Researcher: The target is a YbaB/EbfC family DNA-binding protein from Micromonosporaceae: MWSDEAALDAAARRLDDWEAGFADRAQRARSLAARMRKLTGTAQSPDRSITATVDSSGRLLDLRLDESTRQHSAAQTARQVLATTRAAHADLLRQVTDATRDTLGDDPAGQAVIDAYRPGPGGTGA

The starting binder is a nanobody, numbered sequentially along its chain: QVQLVESGGGLVQAGGSLRLSCAASGFTSSTNWMWWYRQAPGKEREWVAAIYYDGSYKWYADSVKGRFTISRDNAKNTVYLQMNSLKPEDTAVYYCNVQEVRGPGRFKDYWGQGTQVTVSA

Co-folded model of the target and the binder:
């Protein structure tokens, strides 16, 4: 009789602790989402003639070409733009990783966020 | 404070090899690329090779492609430039460079003092 009641009390307490844990995690996730919406990734080409900036969705936000790019072929410039944009995406991934670990620690949800931004061999939405 | 120290330069005969090192210290989390640049007498500084911080991307100037190899030891925060089949045209002061990202489109550069490479005919 009393052992059943003590077990129910313990279960209720565990459920309350679980609810509090969810509320805290939800608040941290909202905080992370707000931080992530403000992030940009940015990089320059090796010779510094190209600067690319991507928004938090990975879309190209700004592309700056220095006058020195006129010394290169159009094909060379295009290859450098693509590579510089990839570097900007990698910078975004670094910032996402930092913000996610700051906010969620080692939570598996955090790793899933980081993995979603990770580039892959042609298969992850490049 | 961010510091870069190059080493490994010297005098070598044409066709020979040298390995340059760049040890980086004092960095925070905001760097993407490490570069090797070179400057020959009377010429503008030019980039030679670049490596992304995790080693996943490597870039070479056309003049050194196939002869030079850039690599990184993450544990030591050190970048290497293996220079093979050296030519007199490779004679220059070689500089290591790292960029700190300071915001959208904003960067701060850190340069080493350079190391002299001289390739005799």
């Amino acid at each position: 009789m009393w052992s059943d009641e003590a077990a129910l009390d313990a279960a209720a307490r565990r459920l309350d602790d679980w609810e509090a844990g969810f509320a805290d995690r939800a608040q941290r996730a909202r905080s992370l989402a707000a931080r992530m919406r403000k992030l940009t990734g940015t990089a320059q080409s090796p010779d510094r003639s190209i600067t690319a900036t991507v928004d938090s969705s990975g879309r190209l936000l700004d592309l700056r070409l220095d006058e020195s790019t006129r010394q290169h072929s159009a094909a060379q410039t295009a290859r450098q733009v693509l590579a510089t944009t990839r570097a900007a995406h990698a910078d975004l991934l670094r910032q996402v990783t930092d913000a996610t670990r700051d906010t969620l620690g080692d939570d598996p949800a955090g790793q899933a966020v980081i993995d979603a931004y990770r580039p892959g061999p042609g298969g992850t939405g490049a | 404070q961010v510091q870069l120290v190059e080493s490994g330069g010297g005098l070598v005969q044409a066709g020979g090899s040298l390995r340059l090192s760049c040890a980086a210290s004092g960095f925070t989390s905001s760097t993407n690329w490490m570069w090797w640049y070179r400057q020959a007498p009377g010429k503008e500084r030019e980039w030679v090779a670049a490596i992304y911080y995790d080693g996943s991307y490597k870039w070479y100037a056309d003049s050194v492609k196939g002869r030079f190899t850039i690599s990184r030891d993450n544990a030591k925060n050190t970048v290497y430039l293996q220079m093979n089949s050296l030519k007199p045209e490779d004679t220059a002061v070689y500089y290591c460079n790292v960029q700190e990202v300071r915001g959208p489109g904003r960067f701060k550069d850190y340069w080493g003092q350079g190391t002299q490479v001289t390739v005799s005919a």

Where does it sit?

Modeller: It spans a target helix carrying Ala83, Ala87, Ala90, Asp91 and Arg94, strands carrying Thr42 to Gln44, Thr51 and Thr53, and a loop with Pro46 and Arg48. The binder's CDR1 and CDR2 meet the helix, CDR3 covers the strands, and framework residues help cradle the loop. All structures and outcomes here are computed, and none has been tested experimentally. Each variant is compared with the parent, the best design so far.

Researcher: What does S29Q/W59Y/D109Y do?

Modeller: Predicted affinity is much lower, and the binder has no reliable placement. In the parent, Ser29's backbone hydrogen-bonds to target Arg94, Trp59 rests on target Pro46 and Ala83, and Asp109 forms a salt bridge with target Arg48. A smaller ring at 59 and a lost charge at 109 could both matter.

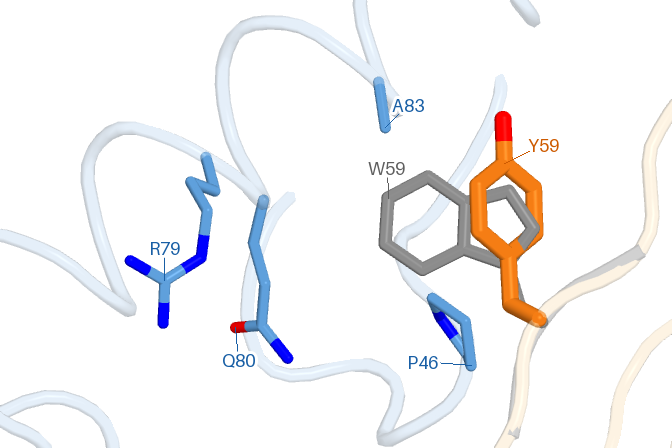
W59Y overlaid on the parent's pose near target Pro46 and Ala83, with the old side chain gray, the new one orange and target residues blue. Each close-up shows one of several predicted models, with close polar atoms joined by dashes; a bond that most other predictions lack is treated as absent in the text.

Researcher: And W35M/N97F/G105S?

Modeller: This is expected to hurt badly. Binder Trp35 lies against target Pro46 and hydrogen-bonds to its backbone, Asn97 bonds to target Arg48, and Gly105's backbone bonds to target Thr42. Methionine and phenylalanine cannot replace those side-chain bonds, a plausible cause, though the variant's pose is too uncertain to show it.

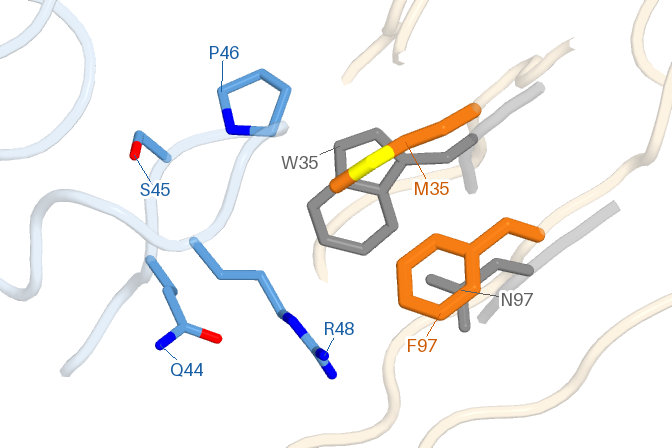
W35M and N97F beside target Gln44, Pro46 and Arg48.

Researcher: How does S30N/Y53M/F107W fare?

Modeller: Its predicted affinity is far lower, with no dependable pose. The parent's Ser30 grazes target Arg94, while Tyr53 lies against it. Phe107 in CDR3 covers target Thr42, Ala43, Gln44 and Thr51. Tryptophan may be too bulky for that patch, but its effect isn't isolated.

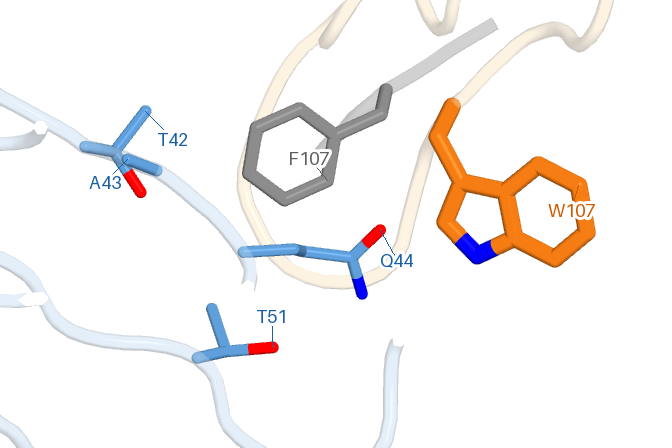
F107W overlaid on the parent's pose at target Thr42, Ala43, Gln44 and Thr51.

Researcher: What about S29N/T31D/F107S?

Modeller: It is expected to hurt greatly, and its position is unresolved. Binder residues 29 and 31 hold target Arg94 through their backbones, which a swap need not disturb. Serine at 107, however, would leave the strand patch largely uncovered, and Asp31 might be repelled by target Asp91.

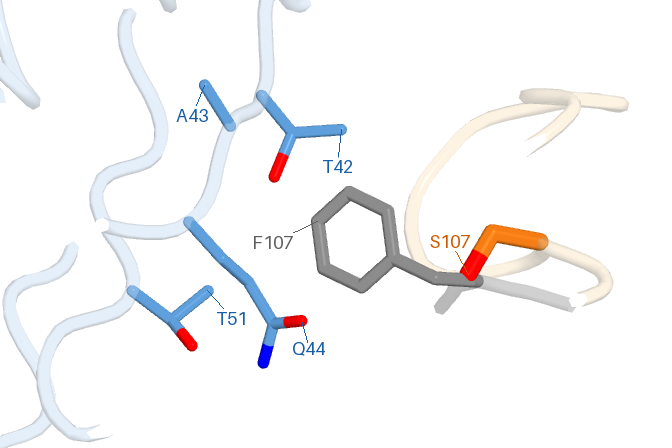
F107S overlaid on the parent's pose at target Thr42, Ala43, Gln44 and Thr51.

Researcher: And Y53D/Q99Y?

Modeller: Predicted affinity is again much lower, without a trustworthy pose. The binder gives up the Tyr53 ring against target Arg94 and the Gln99 amide that hydrogen-bonds to target Gln44. Aspartate could in principle pair with the arginine, but any benefit is invisible here.

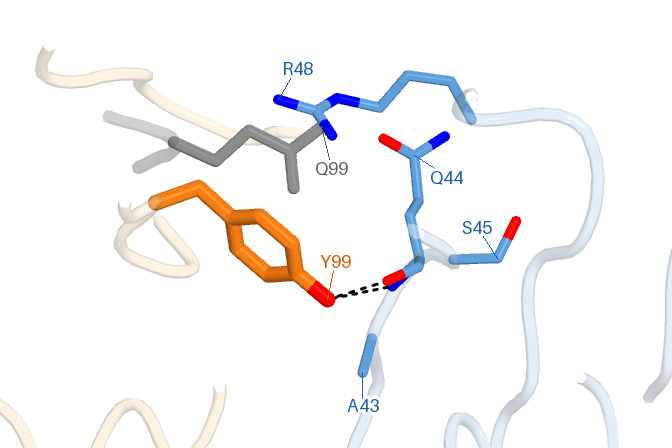
Q99Y near target Gln44 and Arg48.

Researcher: What happens with A50I/V101T/D109R?

Modeller: These swaps are expected to hurt severely, and no clear binding arrangement emerges. In the parent, Ala50 has no lasting contact and Val101 only brushes target Thr42 and Asp91. The likeliest culprit is binder position 109, where a positive charge replaces the negative partner of target Arg48.

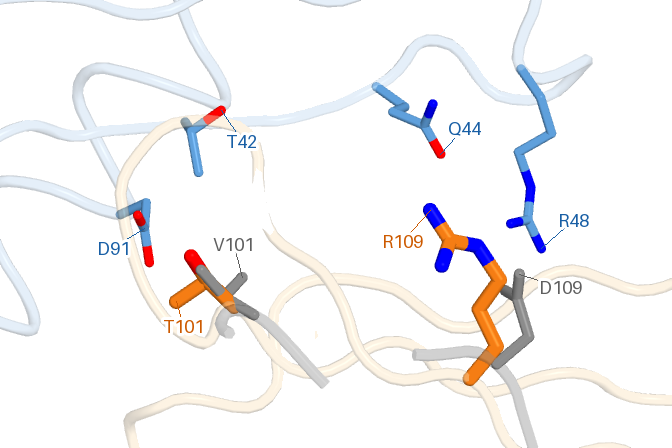
D109R and V101T overlaid on the parent's pose near target Thr42, Gln44, Arg48 and Asp91.

Researcher: What does K58I/R102I do?

Modeller: Predicted affinity is higher, so this becomes the parent. Neither position, in CDR2 and CDR3 respectively, touches the target consistently before or after. Elsewhere, binder Tyr57 settles on target Ala90 and Trp59 on target Ala87, while Thr31 loses its backbone bond to target Arg94. Removing two positive charges may suit a site bearing arginines, but the contacts don't establish why.

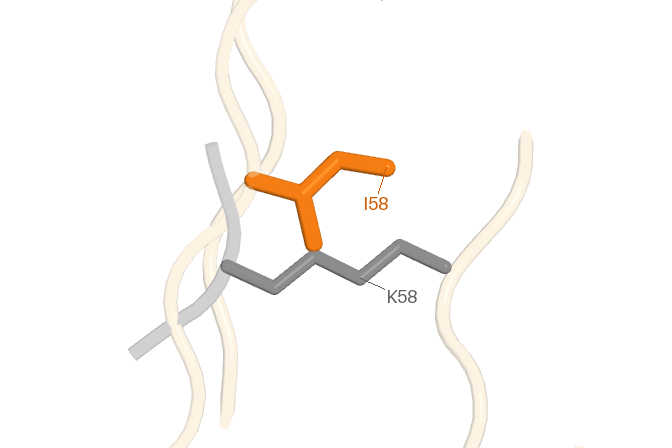
K58I, with no target residue close enough to be drawn.

Researcher: How about Y53R/S56K/P104I?

Modeller: That is expected to hurt. Binder Arg53 lies against target Arg94 as the tyrosine did, and position 56 stays out of contact. Ile104 skims target Thr40 and Thr53, losing proline's light touch on Thr42. Although binder Ser29 regains its backbone bond to Arg94, added positive charge near that arginine may outweigh it.

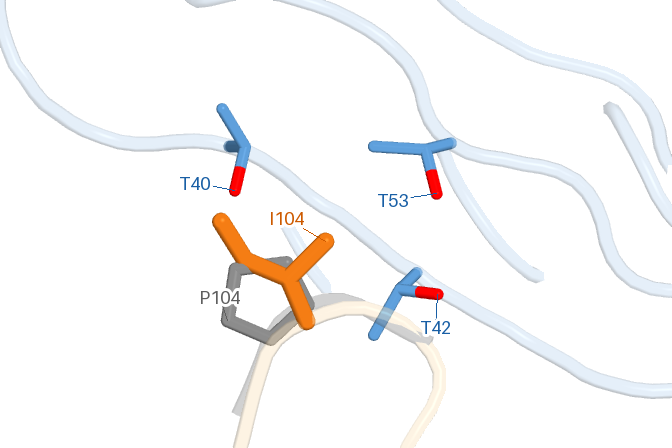
P104I beside target Thr40, Thr42 and Thr53.

Researcher: And S29F/W33Y/D109S?

Modeller: Predicted affinity is far lower, and the binder shifts. Position 29 makes no stable contact either way, and Tyr33 rests on target Ala87 as tryptophan did. Ser109 keeps a hydrogen bond to target Arg48, but the salt bridge is gone, which probably contributes. Binder Tyr57 moves from target Ala90 to Arg86, Tyr53 leaves target Arg94, and Tyr37 loses its bond to the target's Pro46 backbone.

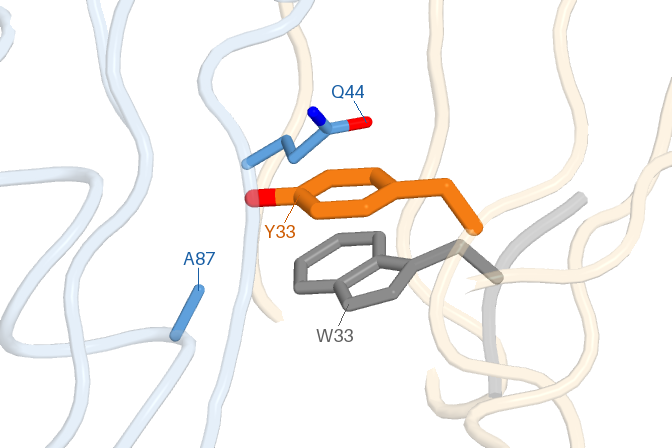
W33Y near target Gln44 and Ala87.

Researcher: What comes of N32Y/I58Q/P104L?

Modeller: The combination is expected to hurt a great deal. The parent's Asn32 now hydrogen-bonds to target Arg94, and tyrosine there makes no lasting contact. Position 58 remains away from the target. Leu104 presses on target Thr53, which proline only grazed, yet that apparently cannot offset the lost bond or possible changes in loop shape.

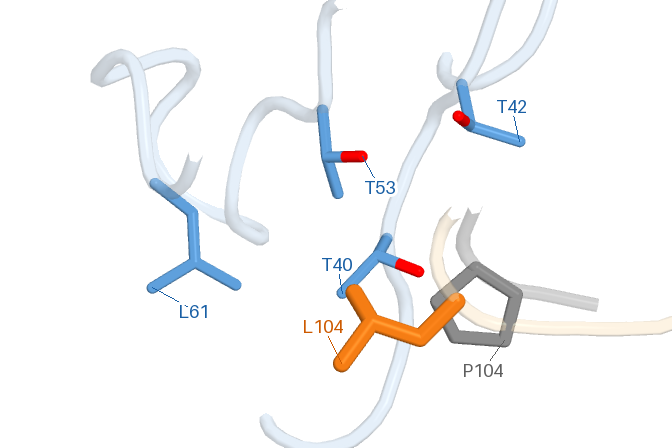
P104L near target Thr40, Thr42, Thr53 and Leu61.

Researcher: And Y52N/P104V/F107W?

Modeller: Predicted affinity is much lower, and the placement is uncertain. Binder Tyr52 lies on target Ala90 and hydrogen-bonds to the helix backbone there and at Asp91, a reach asparagine probably lacks. Pro104 and Phe107 change over the target's strands too, so the blame cannot be divided.

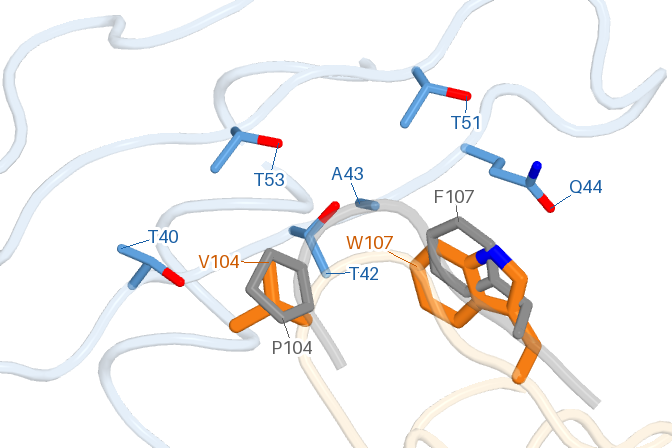
F107W and P104V near target Thr40, Thr42, Gln44, Thr51 and Thr53.

Researcher: What about S30I/G105A/F107T?

Modeller: It is expected to hurt heavily, with no credible pose. Binder Ser30 has only a glancing contact with target Arg94, so CDR3 is the stronger suspect. Threonine cannot cover the strands as Phe107 does, and alanine may restrict the backbone shape that lets Gly105 bond to target Thr42.

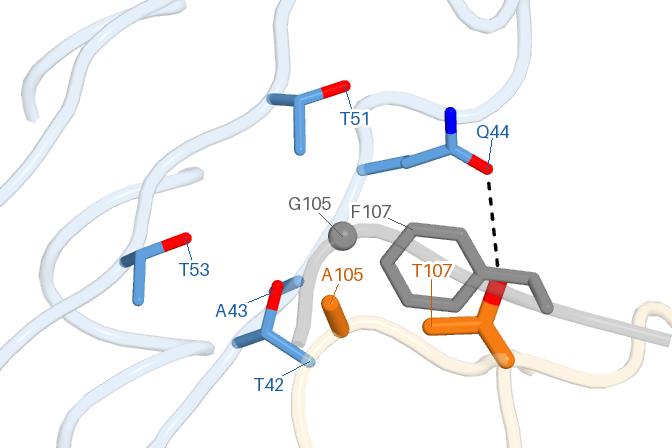
F107T and G105A near target Thr42, Ala43, Gln44, Thr51 and Thr53.

Researcher: How does Y57S/I58D/Q99E do?

Modeller: Its predicted affinity is lower. Binder Ser57 loses tyrosine's contact with target Ala90, Asp58 stays out of contact, and Glu99 merely brushes target Gln44 where glutamine hydrogen-bonded. Binder Trp33 and Trp59 both leave target Ala87, and Tyr37 loses its bond to target Pro46. Trp33, Trp35 and Trp47 gain contacts on the target's loop, but these apparently don't make up for the losses.

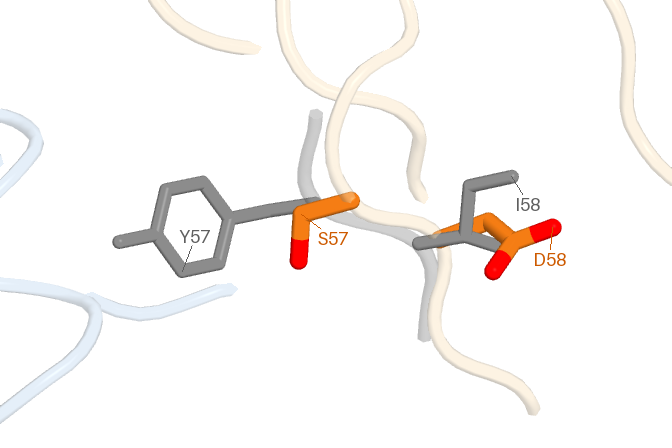
Y57S and I58D, with the old binder overlaid on the new pose and no target residue close enough to be drawn.

Researcher: And T31S/Y57V/V101I?

Modeller: This is expected to help, and all three swaps carry forward. Binder Ser31 hydrogen-bonds to target Asp91 and Arg94, where threonine only grazed the arginine. Val57 sits on target Ala87, whereas tyrosine sat on Ala90, and binder Tyr52 gains packing and a hydrogen bond with Asp91. Ile101 touches target Thr42 more lightly than valine did, and Tyr37's bond to target Pro46 goes. The richer bonding to the helix plausibly explains the gain.

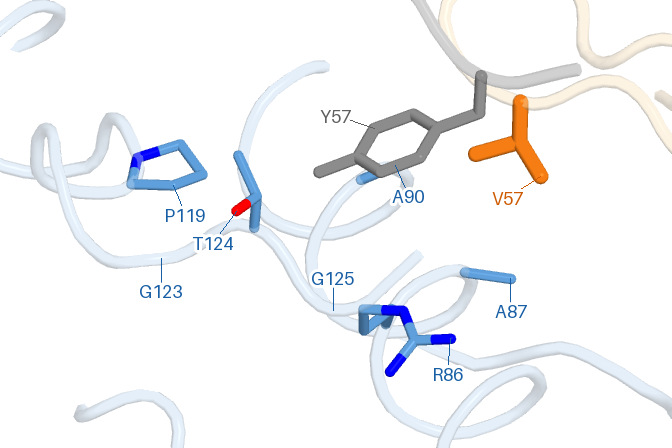
Y57V near target Arg86, Ala87 and Ala90.

Researcher: What does M34T/Y53V/G55S do?

Modeller: Predicted affinity is higher, and these swaps are kept. Binder positions 34 and 55 have no regular target contact before or after. Val53 just brushes target Arg94, as Tyr53 does in this parent. The contacts leave the gain unexplained.

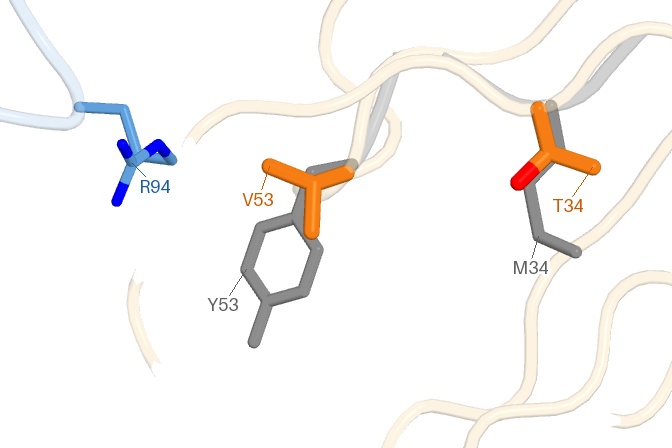
Y53V and M34T, with target Arg94.

Researcher: Which design is best overall?

Modeller: That one, with a confidently modelled interface and much higher predicted affinity than the start. It carries T31S/M34T/Y53V/G55S/Y57V/K58I/V101I/R102I: QVQLVESGGGLVQAGGSLRLSCAASGFTSSSNWTWWYRQAPGKEREWVAAIYVDSSVIWYADSVKGRFTISRDNAKNTVYLQMNSLKPEDTAVYYCNVQEIIGPGRFKDYWGQGTQVTVSA

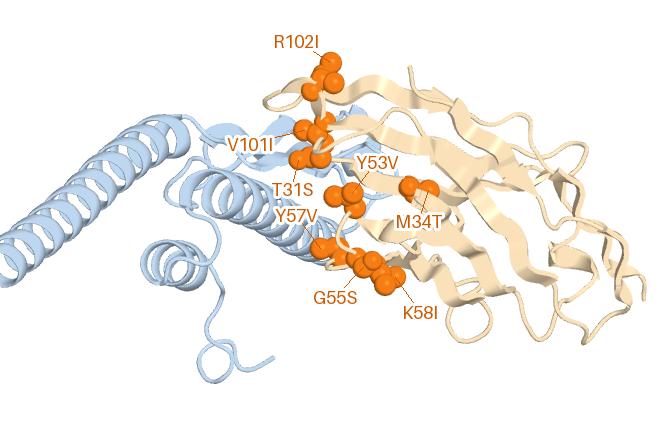
The final complex, target pale blue and binder pale orange, with side chains that differ from the start as orange spheres.

Researcher: So what does this target want from a binder?

Modeller: The predictions favor three things, though swaps always came in groups, so single-position preferences are inferences. On the target's strands, they favor binder Phe107 covering Thr42, Ala43, Gln44 and Thr51, with Gly105 bonding to Thr42, Gln99 bonding to Gln44 and Pro104 resting on Thr40.

At the target's loop, they favor binder Trp35, Trp47 and Trp59 around Pro46. Target Arg48 takes a negative charge from binder Asp109 and hydrogen bonds from Tyr37 and Asn97.

On the helix, they favor hydroxyl-bearing side chains, binder Ser31 and Tyr52, bonding to target Asp91 and Arg94, with Trp33 and Trp59 over target Ala87.

Avoid resizing binder Phe107, enlarging Gly105, replacing Pro104 or Gln99, or removing Asp109's charge, since every variant doing so has lower predicted affinity. Be wary of adding positive charge near the target's arginines. The predicted gains come from the interface's edges and from positions outside it, with the central side chains left in place.